# An antibody against a clostridial helix-turn-helix regulator

One target arginine is held between two antibody glutamates, with hydrophobic side chains lying against it. It belongs to a helix-turn-helix transcriptional regulator from Clostridia, and the binder is an antibody Fv. Every structure here is modelled, and every verdict on binding is a prediction drawn from that model, not a measurement.

Target sequence: MGDRIRETRKRLNLTQEQLAESLDISVNYISEIERSLKHPSLQVFIKLIEVLDVSADYLLRDTVSTRNLYGDKVLGRKLERLTPKQRVALEALIDTYIEYLD

Starting design: VH: QVQLQQSGPGLVKPSQTLSLTCGISGDSVSTSRYEWNWLRQSPSRGLEWLGRTYVSSIILNDYAVSMKSRITINPDTSRNQFSLQLNSVTPEDTAVYYCARIVLFRGEGGPVAFDVWGRGTLVTVSS VL: QSVLTQPPSASGTPGQRVTISCSGSSSNIGALHVNWYQQVPGKPPKLLIYYNDKRPSGVSDRFSGSKSGTSASLAISGLQSEDEADYYCEAEDGRTDEDVFGGGTKLTVL

Predicted starting complex, target first:
């Protein structure tokens, strides 16, 4: 995970300092994440995906087995039936529900 | 127990390529807990970091900005070593060259110190 | 030309305490940790202090490190003749991804 974060950051020509600023975390924490000394929190990981514009799959490729990525095959098959337009609608519903829980 | 053994020529002509090799005993170049580095030391410049290689499922290299147009560092997992190539050398590249390991420490404060060094190789670039 | 600034020399007599300073910037010492190395003539550098103030196994507790702002300090208490060496500070730079060193301090024990 950390090595793929560092690879992607460097490909985007971002410094450790710039990435840390975008994530509102310390430069030292970025250094530790990239060297696999610490795992990012879920909140930081989500921000990493957004800032680096990469999939969670790419960052987790060597961390998570393929078997764990298919944890709920029933839900996964239901999601595959959706058109792109239906997927956008479902994402909006999920976002509304998450806001309600706050 | 971990030892770094440097090899390579001590004399290189200007405009040629400097090539050095660092053999690793007691550890693996592909171990994700370490970064493998080249440095040099001269009276006029002191200690300078040149670059590093990190070997996992991917290979990550970092190079000093001043060097990145001329430098290549290659890991060799089959021989358990890593090499330095520095192109287009001048007499200003005359120095003692070191390979060194950065160890990653777990826990609060993390890492990153050069804990094992090779003996050094004096490379003279003579015109 | 070193990125980190150290005094070129320091001296003391046996039993005294000596400090060696290392000055950097917000992108290196200000953001990331500092390491210290001892180099005896004719030998490669040896790790002395890591992560600002920690000692590796086998390093005397007479050596201590500290960091404040963009500066770091190495202190040697109970100075001994064996402490005569060159001392280097080092840090990573969060702006360049490089490791940067001080110019070194030659410590003389009188």
């Amino acid at each position: 995970m950390g090595d793929r974060i560092r690879e992607t950051r460097k490909r985007l020509n971002l410094t450790q300092e710039q990435l840390a600023e975008s994530l509102d975390i310390s430069v030292n924490y970025i250094s530790e994440i990239e060297r696999s000394l610490k795992h990012p929190s879920l909140q930081v990981f989500i921000k990493l995906i957004e800032v680096l514009d990469v999939s969670a799959d790419y960052l987790l490729r060597d961390t998570v087995s393929t078997r764990n990525l298919y944890g709920d095959k029933v839900l996964g098959r239901k999601l595959e039936r959706l058109t792109p337009k239906q997927r956008v609608a479902l994402e909006a519903l999920i976002d509304t529900y998450i806001e309600y829980l706050d | 127990q971990v030892q770094l053994q440097q090899s390579g020529p001590g004399l290189v002509k200007p405009s040629q390529t400097l090539s050095l090799t660092c053999g690793i005993s007691g550890d693996s170049v592909s171990t994700s807990r370490y970064e493998w580095n080249w440095l040099r030391q001269s009276p006029s410049r002191g200690l300078e970091w040149l670059g590093r290689t990190y070997v996992s499922s991917i290979i990550l290299n970092d190079y000093a900005v001043s060097m990145k147009s001329r430098i290549t560092i290659n890991p060799d997992t089959s021989r358990n070593q890593f090499s330095l190539q520095l192109n287009s050398v001048t007499p200003e590249d005359t120095a003692v060259y070191y390979c060194a390991r950065i160890v990653l420490f777990r826990g609060e404060g993390g890492p990153v110190a050069f804990d094992v060094w090779g003996r050094g190789t004096l490379v003279t670039v003579s015109s | 030309q070193s990125v980190l600034t150290q005094p070129p020399s320091a001296s003391g007599t046996p039993g005294q305490r000596v400090t060696i300073s290392c000055s950097g910037s917000s992108s290196n010492i200000g953001a990331l940790h500092v390491n210290w190395y001892q180099q005896v003539p004719g030998k490669p550098p040896k790790l002395l202090i890591y992560y600002n103030d920690k000692r590796p196994s086998g390093v005397s507790d007479r050596f201590s490190g500290s960091k404040s702002g963009t500066s770091a300090s190495l202190a040697i208490s109970g100075l001994q003749s064996e402490d005569e060496a060159d001392y280097y500070c080092e840090a990573e730079d969060g702006r360049t991804d490089e490791d940067v060193f001080g110019g070194g301090t030659k410590l003389t024990v009188l």

Numbering runs sequentially along each chain rather than following an antibody scheme. The arginine is target Arg35, and its partners are heavy-chain Glu35 and light-chain Glu92. Each mutant is compared with the parent sequence, the best design up to that point.

## CDR-H2 and CDR-L3

Heavy-chain Arg52 sits near the like charges of target Arg6 and Arg35, while heavy-chain Tyr54 grazes target Asp3. What follows from Arg52→Gln with Tyr54→Phe?

Prediction: The calculation strongly disfavors the mutant and cannot place it reliably. Any relief of charge repulsion seems outweighed, perhaps because the arginine or the tyrosine hydroxyl supports the loop.

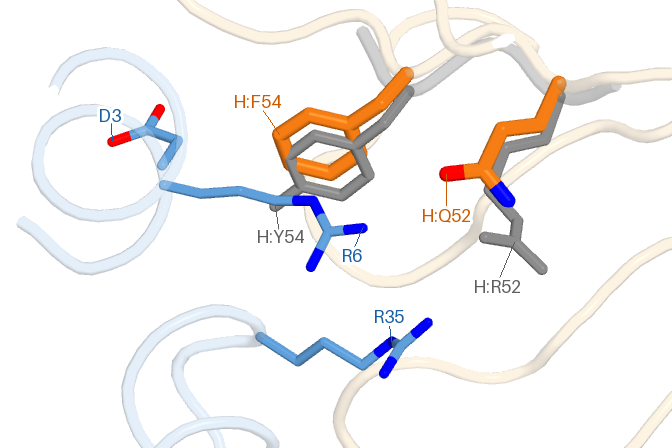
Heavy-chain Arg52→Gln and Tyr54→Phe are overlaid on the parent pose, old side chains gray and new ones orange, with target Asp3, Arg6 and Arg35 in blue. Each close-up shows one of several predicted models, with close polar atoms joined by dashes; the description keeps to bonds found in a majority of the models.

Heavy-chain Ser56 hydrogen-bonds to target Asp3, and light-chain Gly94 bonds backbone to backbone with target Gln16 and Glu17. How do Ser56→Tyr and Gly94→Leu fare?

Prediction: Binding is far less likely, by the model, and no dependable arrangement emerges. Both changes add bulk where hydrogen bonds probably require a close approach.

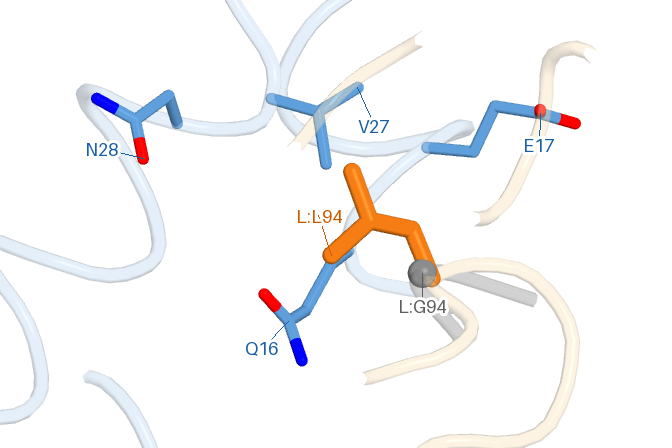
Light-chain Gly94→Leu is overlaid on the parent pose beside target Gln16, Glu17, Val27 and Asn28.

Heavy-chain Leu60 rests against target Asp3, Arg6 and Glu7. What if Leu60→Phe accompanies light-chain Gly94→Val, at that same backbone contact?

Prediction: The pair is predicted to destabilize the complex. Phenylalanine trades target Asp3 for Lys10. Valine keeps the bond to target Gln16, loses that to Glu17, and meets Val27, which light-chain Ala31 leaves. The larger residues may shift the fit, despite a new hydrogen bond from heavy-chain Tyr54 to target Arg6.

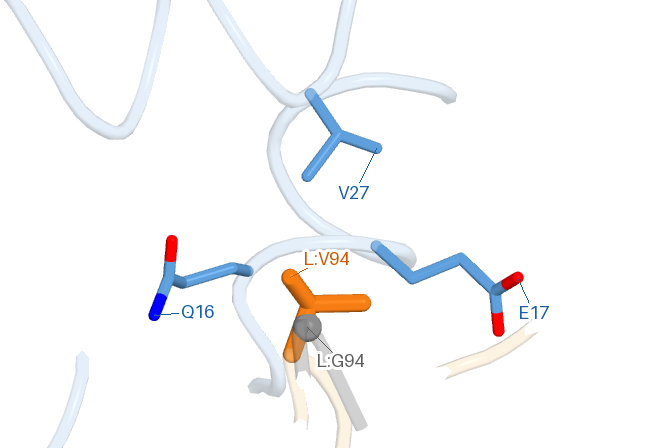
Light-chain Gly94→Val appears with target Gln16, Glu17 and Val27.

Light-chain Asp97 forms a salt bridge with target Arg9, whereas light-chain Ser26 has no lasting target partner. What do Ser26→Lys and Asp97→Ser do?

Prediction: They are heavily disfavored, leaving the modelled placement uncertain. Removing an acid from a basic patch is a plausible cause, though the lysine may contribute.

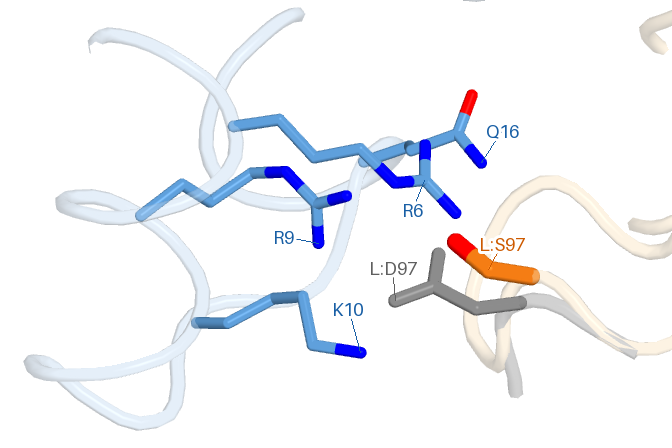
Light-chain Asp97→Ser is overlaid on the parent pose near target Arg6, Arg9 and Lys10.

## Around target Asn28, Arg35 and Leu37

Heavy-chain Phe105 and Gly110 in CDR-H3 brush target Leu37, and light-chain His33 in CDR-L1 brushes target Asn28. What comes of Phe105→Leu, Gly110→Asn and His33→Thr?

Prediction: Together they are predicted to stabilize the complex, and all three enter the parent sequence. Leucine and threonine remain marginal contacts and asparagine finds no steady partner, so the contacts do not explain the gain.

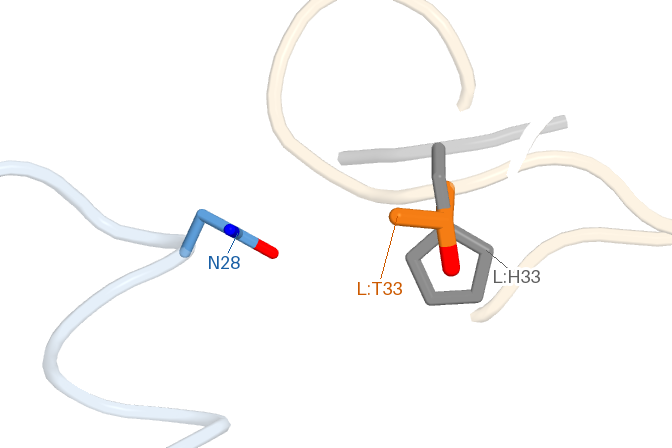
Light-chain His33→Thr is shown beside target Asn28.

Light-chain Leu32 lies against target Val27 and Asn28, and heavy-chain Leu105 skims target Leu37. How does the model treat Leu32→Thr with Leu105→His?

Prediction: It finds this mutant less likely to bind. Histidine stays peripheral, and threonine scarcely reaches the leucine's partners. Lost hydrophobic packing may outweigh a new backbone bond between light-chain Ala31 and target Asn28.

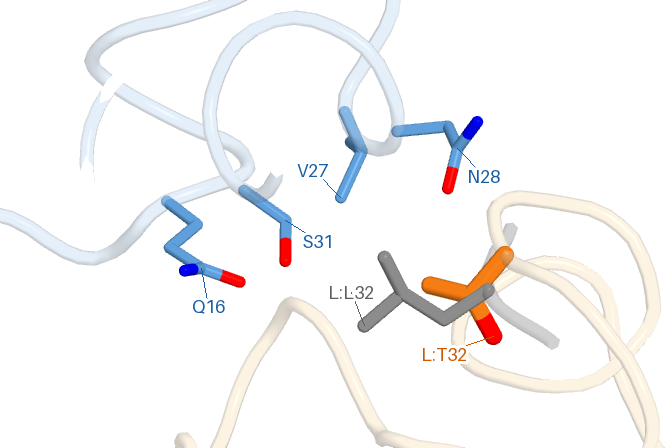
Light-chain Leu32→Thr appears with target Val27, Asn28 and Ser31.

Heavy-chain Glu35 pairs with target Arg35, heavy-chain Leu104 leans on that arginine, and light-chain Ser27 grazes target Glu17. What happens with Glu35→Ala, Leu104→Met and Ser27→Arg?

Prediction: Severe destabilization is expected, and the model settles on no trustworthy structure. Alanine cannot form the salt bridge, making it the natural suspect, although its effect is not isolated.

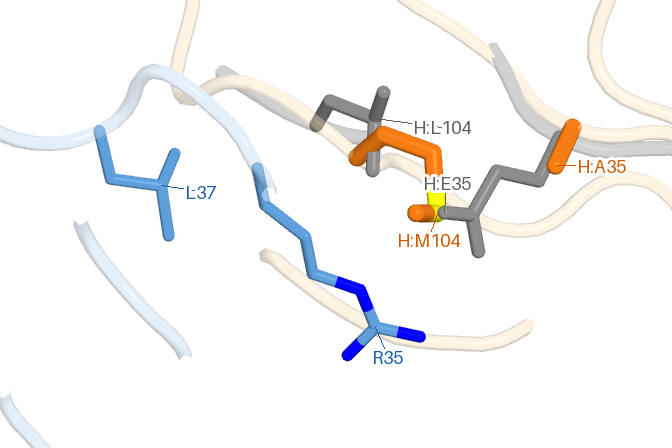
Heavy-chain Leu104→Met and Glu35→Ala are overlaid on the parent pose near target Arg35 and Leu37.

Heavy-chain Ser57 hydrogen-bonds to target Arg4 and Asp62, heavy-chain Arg106 just reaches target Leu37, and light-chain Ala31 sits against target Val27. What about Ser57→Thr, Arg106→Phe and Ala31→Thr?

Prediction: The calculation disfavors the combination. Both threonines preserve the old contacts, and phenylalanine spreads across target Leu37, Lys38 and His39. The interface gains packing, which leaves the decline unexplained.

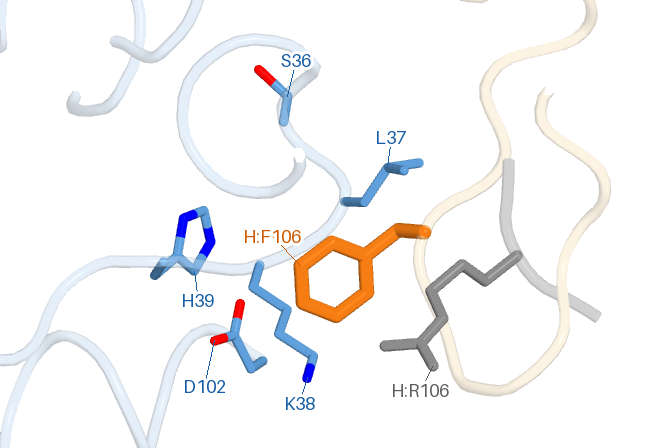
Heavy-chain Arg106→Phe is shown near target Leu37, Lys38 and His39, with the parent overlaid on the mutant pose.

## The light chain at target Glu17 and Val27

Light-chain Arg95 lies along target Glu17 and forms a salt bridge with it. Light-chain Ser27 and Thr33 lightly touch target Glu17 and Asn28, respectively. How do Ser27→Asn, Thr33→Asn and Arg95→Lys fare?

Prediction: By the model, the mutant is much less likely to bind and has no reliable orientation. Lysine keeps the charge but may lack arginine's reach and hydrogen-bonding geometry. Either asparagine could also disturb CDR-L1.

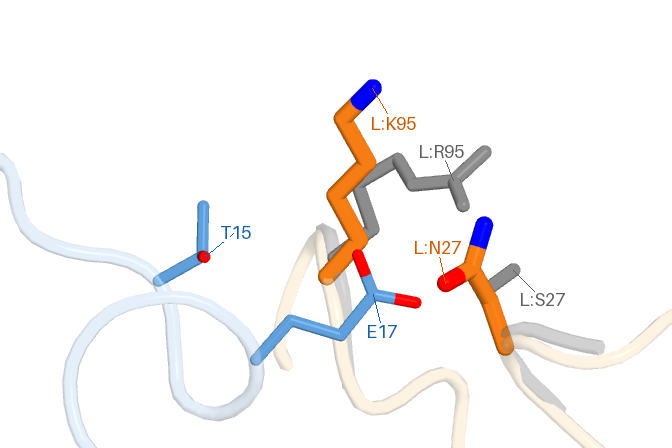
Light-chain Arg95→Lys and Ser27→Asn are overlaid on the parent pose beside target Thr15 and Glu17.

Heavy-chain Val112 now skims target Leu37, while light-chain Leu32 covers target Val27 and Asn28. What results from Val112→Phe and Leu32→Phe?

Prediction: The rings are predicted to destabilize the complex greatly, and its geometry becomes uncertain. One or both may exceed the available space.

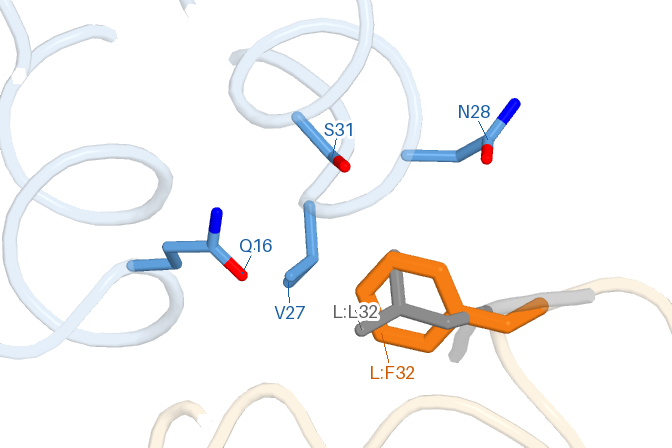
Light-chain Leu32→Phe appears with target Val27, Asn28 and Ser31.

Heavy-chain Glu35 pairs with target Arg35, heavy-chain Ser57 bonds to target Arg4 and Asp62, and light-chain Gly94 meets the target backbone at Gln16 and Glu17. What do Glu35→Asn, Ser57→Gln and Gly94→Gln do?

Prediction: They are strongly disfavored by the calculation, which yields no convincing complex. Charge loss and crowding are both plausible. Every mutant replacing this glycine fares worse, though each carries other changes.

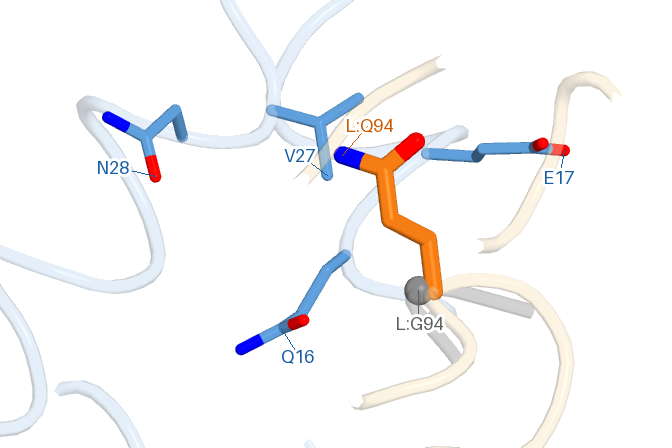
Light-chain Gly94→Gln is overlaid on the parent pose near target Gln16, Glu17, Val27 and Asn28.

## The target's first helix and CDR-H3

Beside heavy-chain Ser57 and its bonds to target Arg4 and Asp62, heavy-chain Ile58 covers target Asp3, Arg4 and Glu7. What follows from Ser57→His with Ile58→Val?

Prediction: Modelled binding becomes far less likely. Histidine takes over the isoleucine's surface and bonds to target Glu7 and Tyr58 instead, while valine retains only target Glu7. These contacts, even with a new salt bridge from heavy-chain Glu35 to target Arg6, apparently substitute poorly for the original fit.

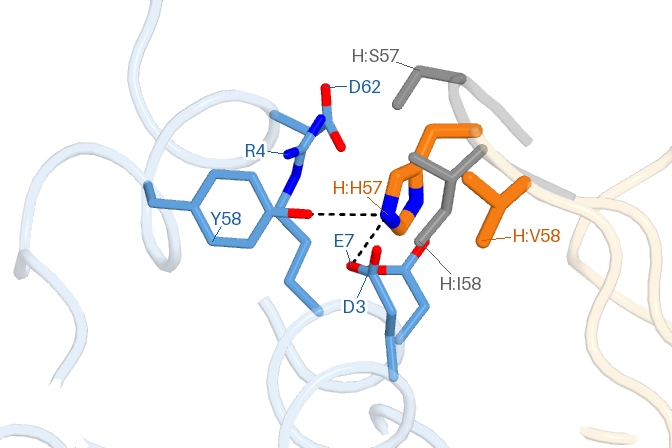
Heavy-chain Ser57→His and Ile58→Val appear with target Asp3, Arg4, Glu7, Tyr58 and Asp62.

Heavy-chain Leu60 contacts target Asp3, Arg6 and Glu7, and heavy-chain Leu105 brushes target Leu37. How do Leu60→Ile and Leu105→Val compare?

Prediction: The calculation favors them, and both join the parent sequence. Isoleucine exchanges target Glu7 for Lys10, while valine remains at the edge. Branching near the backbone might steady either loop, but neither change can be credited alone.

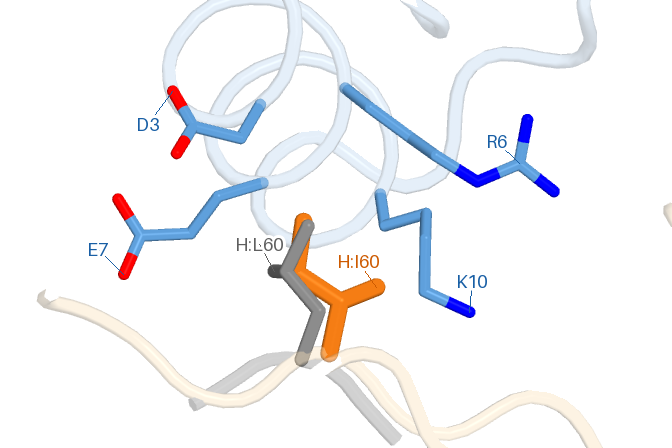
Heavy-chain Leu60→Ile is shown with target Asp3, Arg6, Glu7 and Lys10.

Heavy-chain Leu104 flanks target Arg35, and light-chain Ser26 now grazes target Glu17. What is the effect of Leu104→Lys with Ser26→Val?

Prediction: This mutant is predicted to destabilize the complex. Lysine still lies against the arginine, probably bringing like charges too close. Heavy-chain Ile60 also slips from target Arg6 and Lys10 toward Glu7.

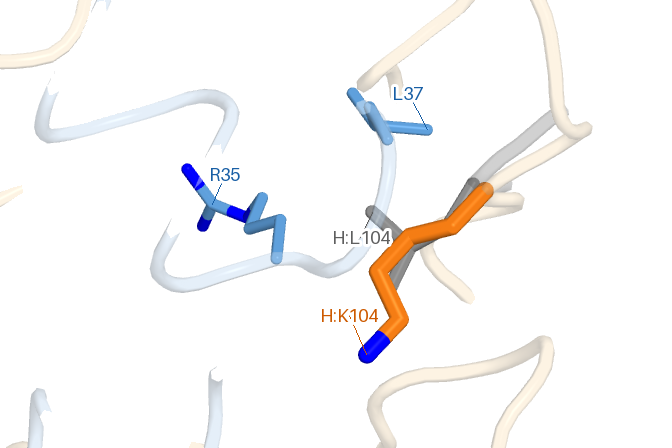
Heavy-chain Leu104→Lys appears beside target Arg35 and Leu37.

Heavy-chain Arg106 now rests on target Leu37 and hydrogen-bonds to target His39 and the Ser36 backbone. Heavy-chain Ile60 touches target Asp3, Arg6 and Lys10. What about Ile60→Leu with Arg106→Ala?

Prediction: Computed binding is essentially unchanged, so the parent sequence stays. Leucine regains target Glu7 in place of Lys10, and alanine still meets target Leu37. The arginine's hydrogen bonds may be worth little, or the leucine may offset their loss.

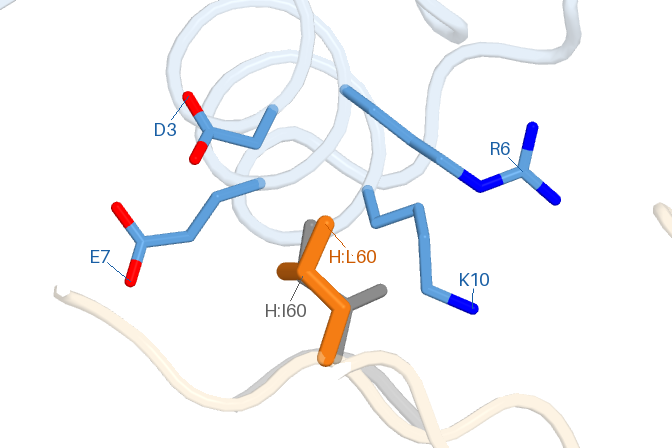
Heavy-chain Ile60→Leu is drawn with target Asp3, Arg6, Glu7 and Lys10.

Heavy-chain Ile58 lies across target Asp3, Arg4 and Glu7, and light-chain Glu92 forms a salt bridge with target Arg35. How do Ile58→Lys and Glu92→Thr fare?

Prediction: The model makes binding much less likely and cannot position the antibody with confidence. The arginine loses an acidic partner while a hydrophobic contact becomes charged, and either could be responsible.

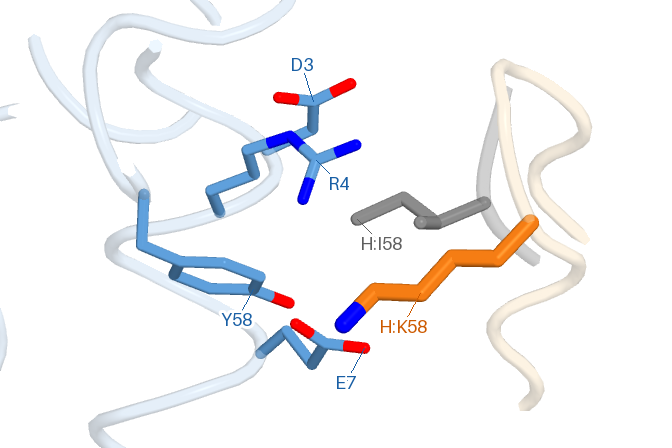
Heavy-chain Ile58→Lys is overlaid on the parent pose near target Asp3, Arg4 and Glu7.

Heavy-chain Pro111 has no persistent target contact, and heavy-chain Ile60 still meets target Asp3, Arg6 and Lys10. What comes of Ile60→Leu with Pro111→Ala?

Prediction: The pair is predicted to stabilize the complex, and both changes are kept. Leucine again covers target Asp3, Arg6 and Glu7, while alanine just reaches target Leu37. Removing proline may let CDR-H3 settle, since heavy-chain Asn110 in this structure bonds to target Glu32 and rests on Leu37.

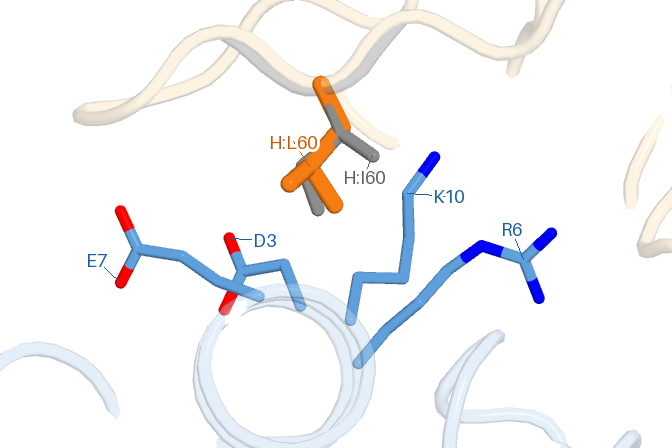
Heavy-chain Ile60→Leu appears among target Asp3, Arg6, Glu7 and Lys10.

## The whole interface

This last mutant is the best overall, with a confidently modelled interface and far better predicted binding than the start. Its net changes are heavy-chain Phe105→Val, Gly110→Asn and Pro111→Ala, plus light-chain His33→Thr.

Final design: VH: QVQLQQSGPGLVKPSQTLSLTCGISGDSVSTSRYEWNWLRQSPSRGLEWLGRTYVSSIILNDYAVSMKSRITINPDTSRNQFSLQLNSVTPEDTAVYYCARIVLVRGEGNAVAFDVWGRGTLVTVSS VL: QSVLTQPPSASGTPGQRVTISCSGSSSNIGALTVNWYQQVPGKPPKLLIYYNDKRPSGVSDRFSGSKSGTSASLAISGLQSEDEADYYCEAEDGRTDEDVFGGGTKLTVL

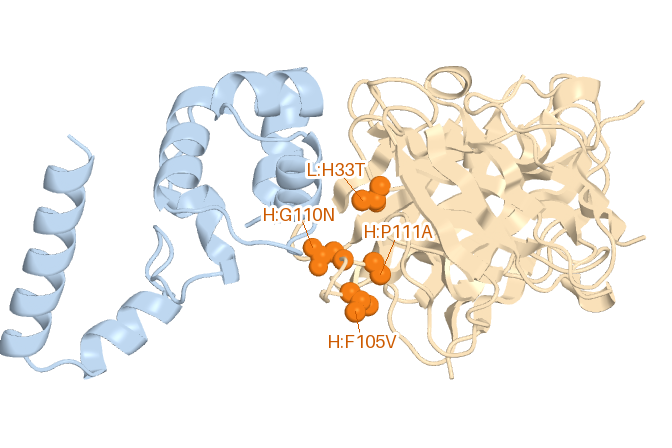
The final complex shows the target in pale blue and the binder in pale orange, with side chains that differ from the start as orange spheres.

Because every mutant combines changes, preferences at single positions are inferences. The predictions favor acids facing the target's arginines: heavy-chain Glu35 and light-chain Glu92 at target Arg35, with hydrophobic heavy-chain Leu104 alongside, and light-chain Asp97 at target Arg6 and Arg9. Along the first helix, they favor small, polar heavy-chain Ser56 and Ser57, aliphatic Ile58, and leucine or isoleucine at heavy-chain position 60. On the light chain, they favor Leu32 against target Val27, Gly94 against the target backbone, and Arg95 at target Glu17.

The predicted room for improvement lies at the rim, in CDR-H3 and perhaps light-chain position 33, where modestly sized residues suit the model. It disfavors mutants that remove salt bridges, add positive charge beside target Arg35, or put bulky side chains into close contacts.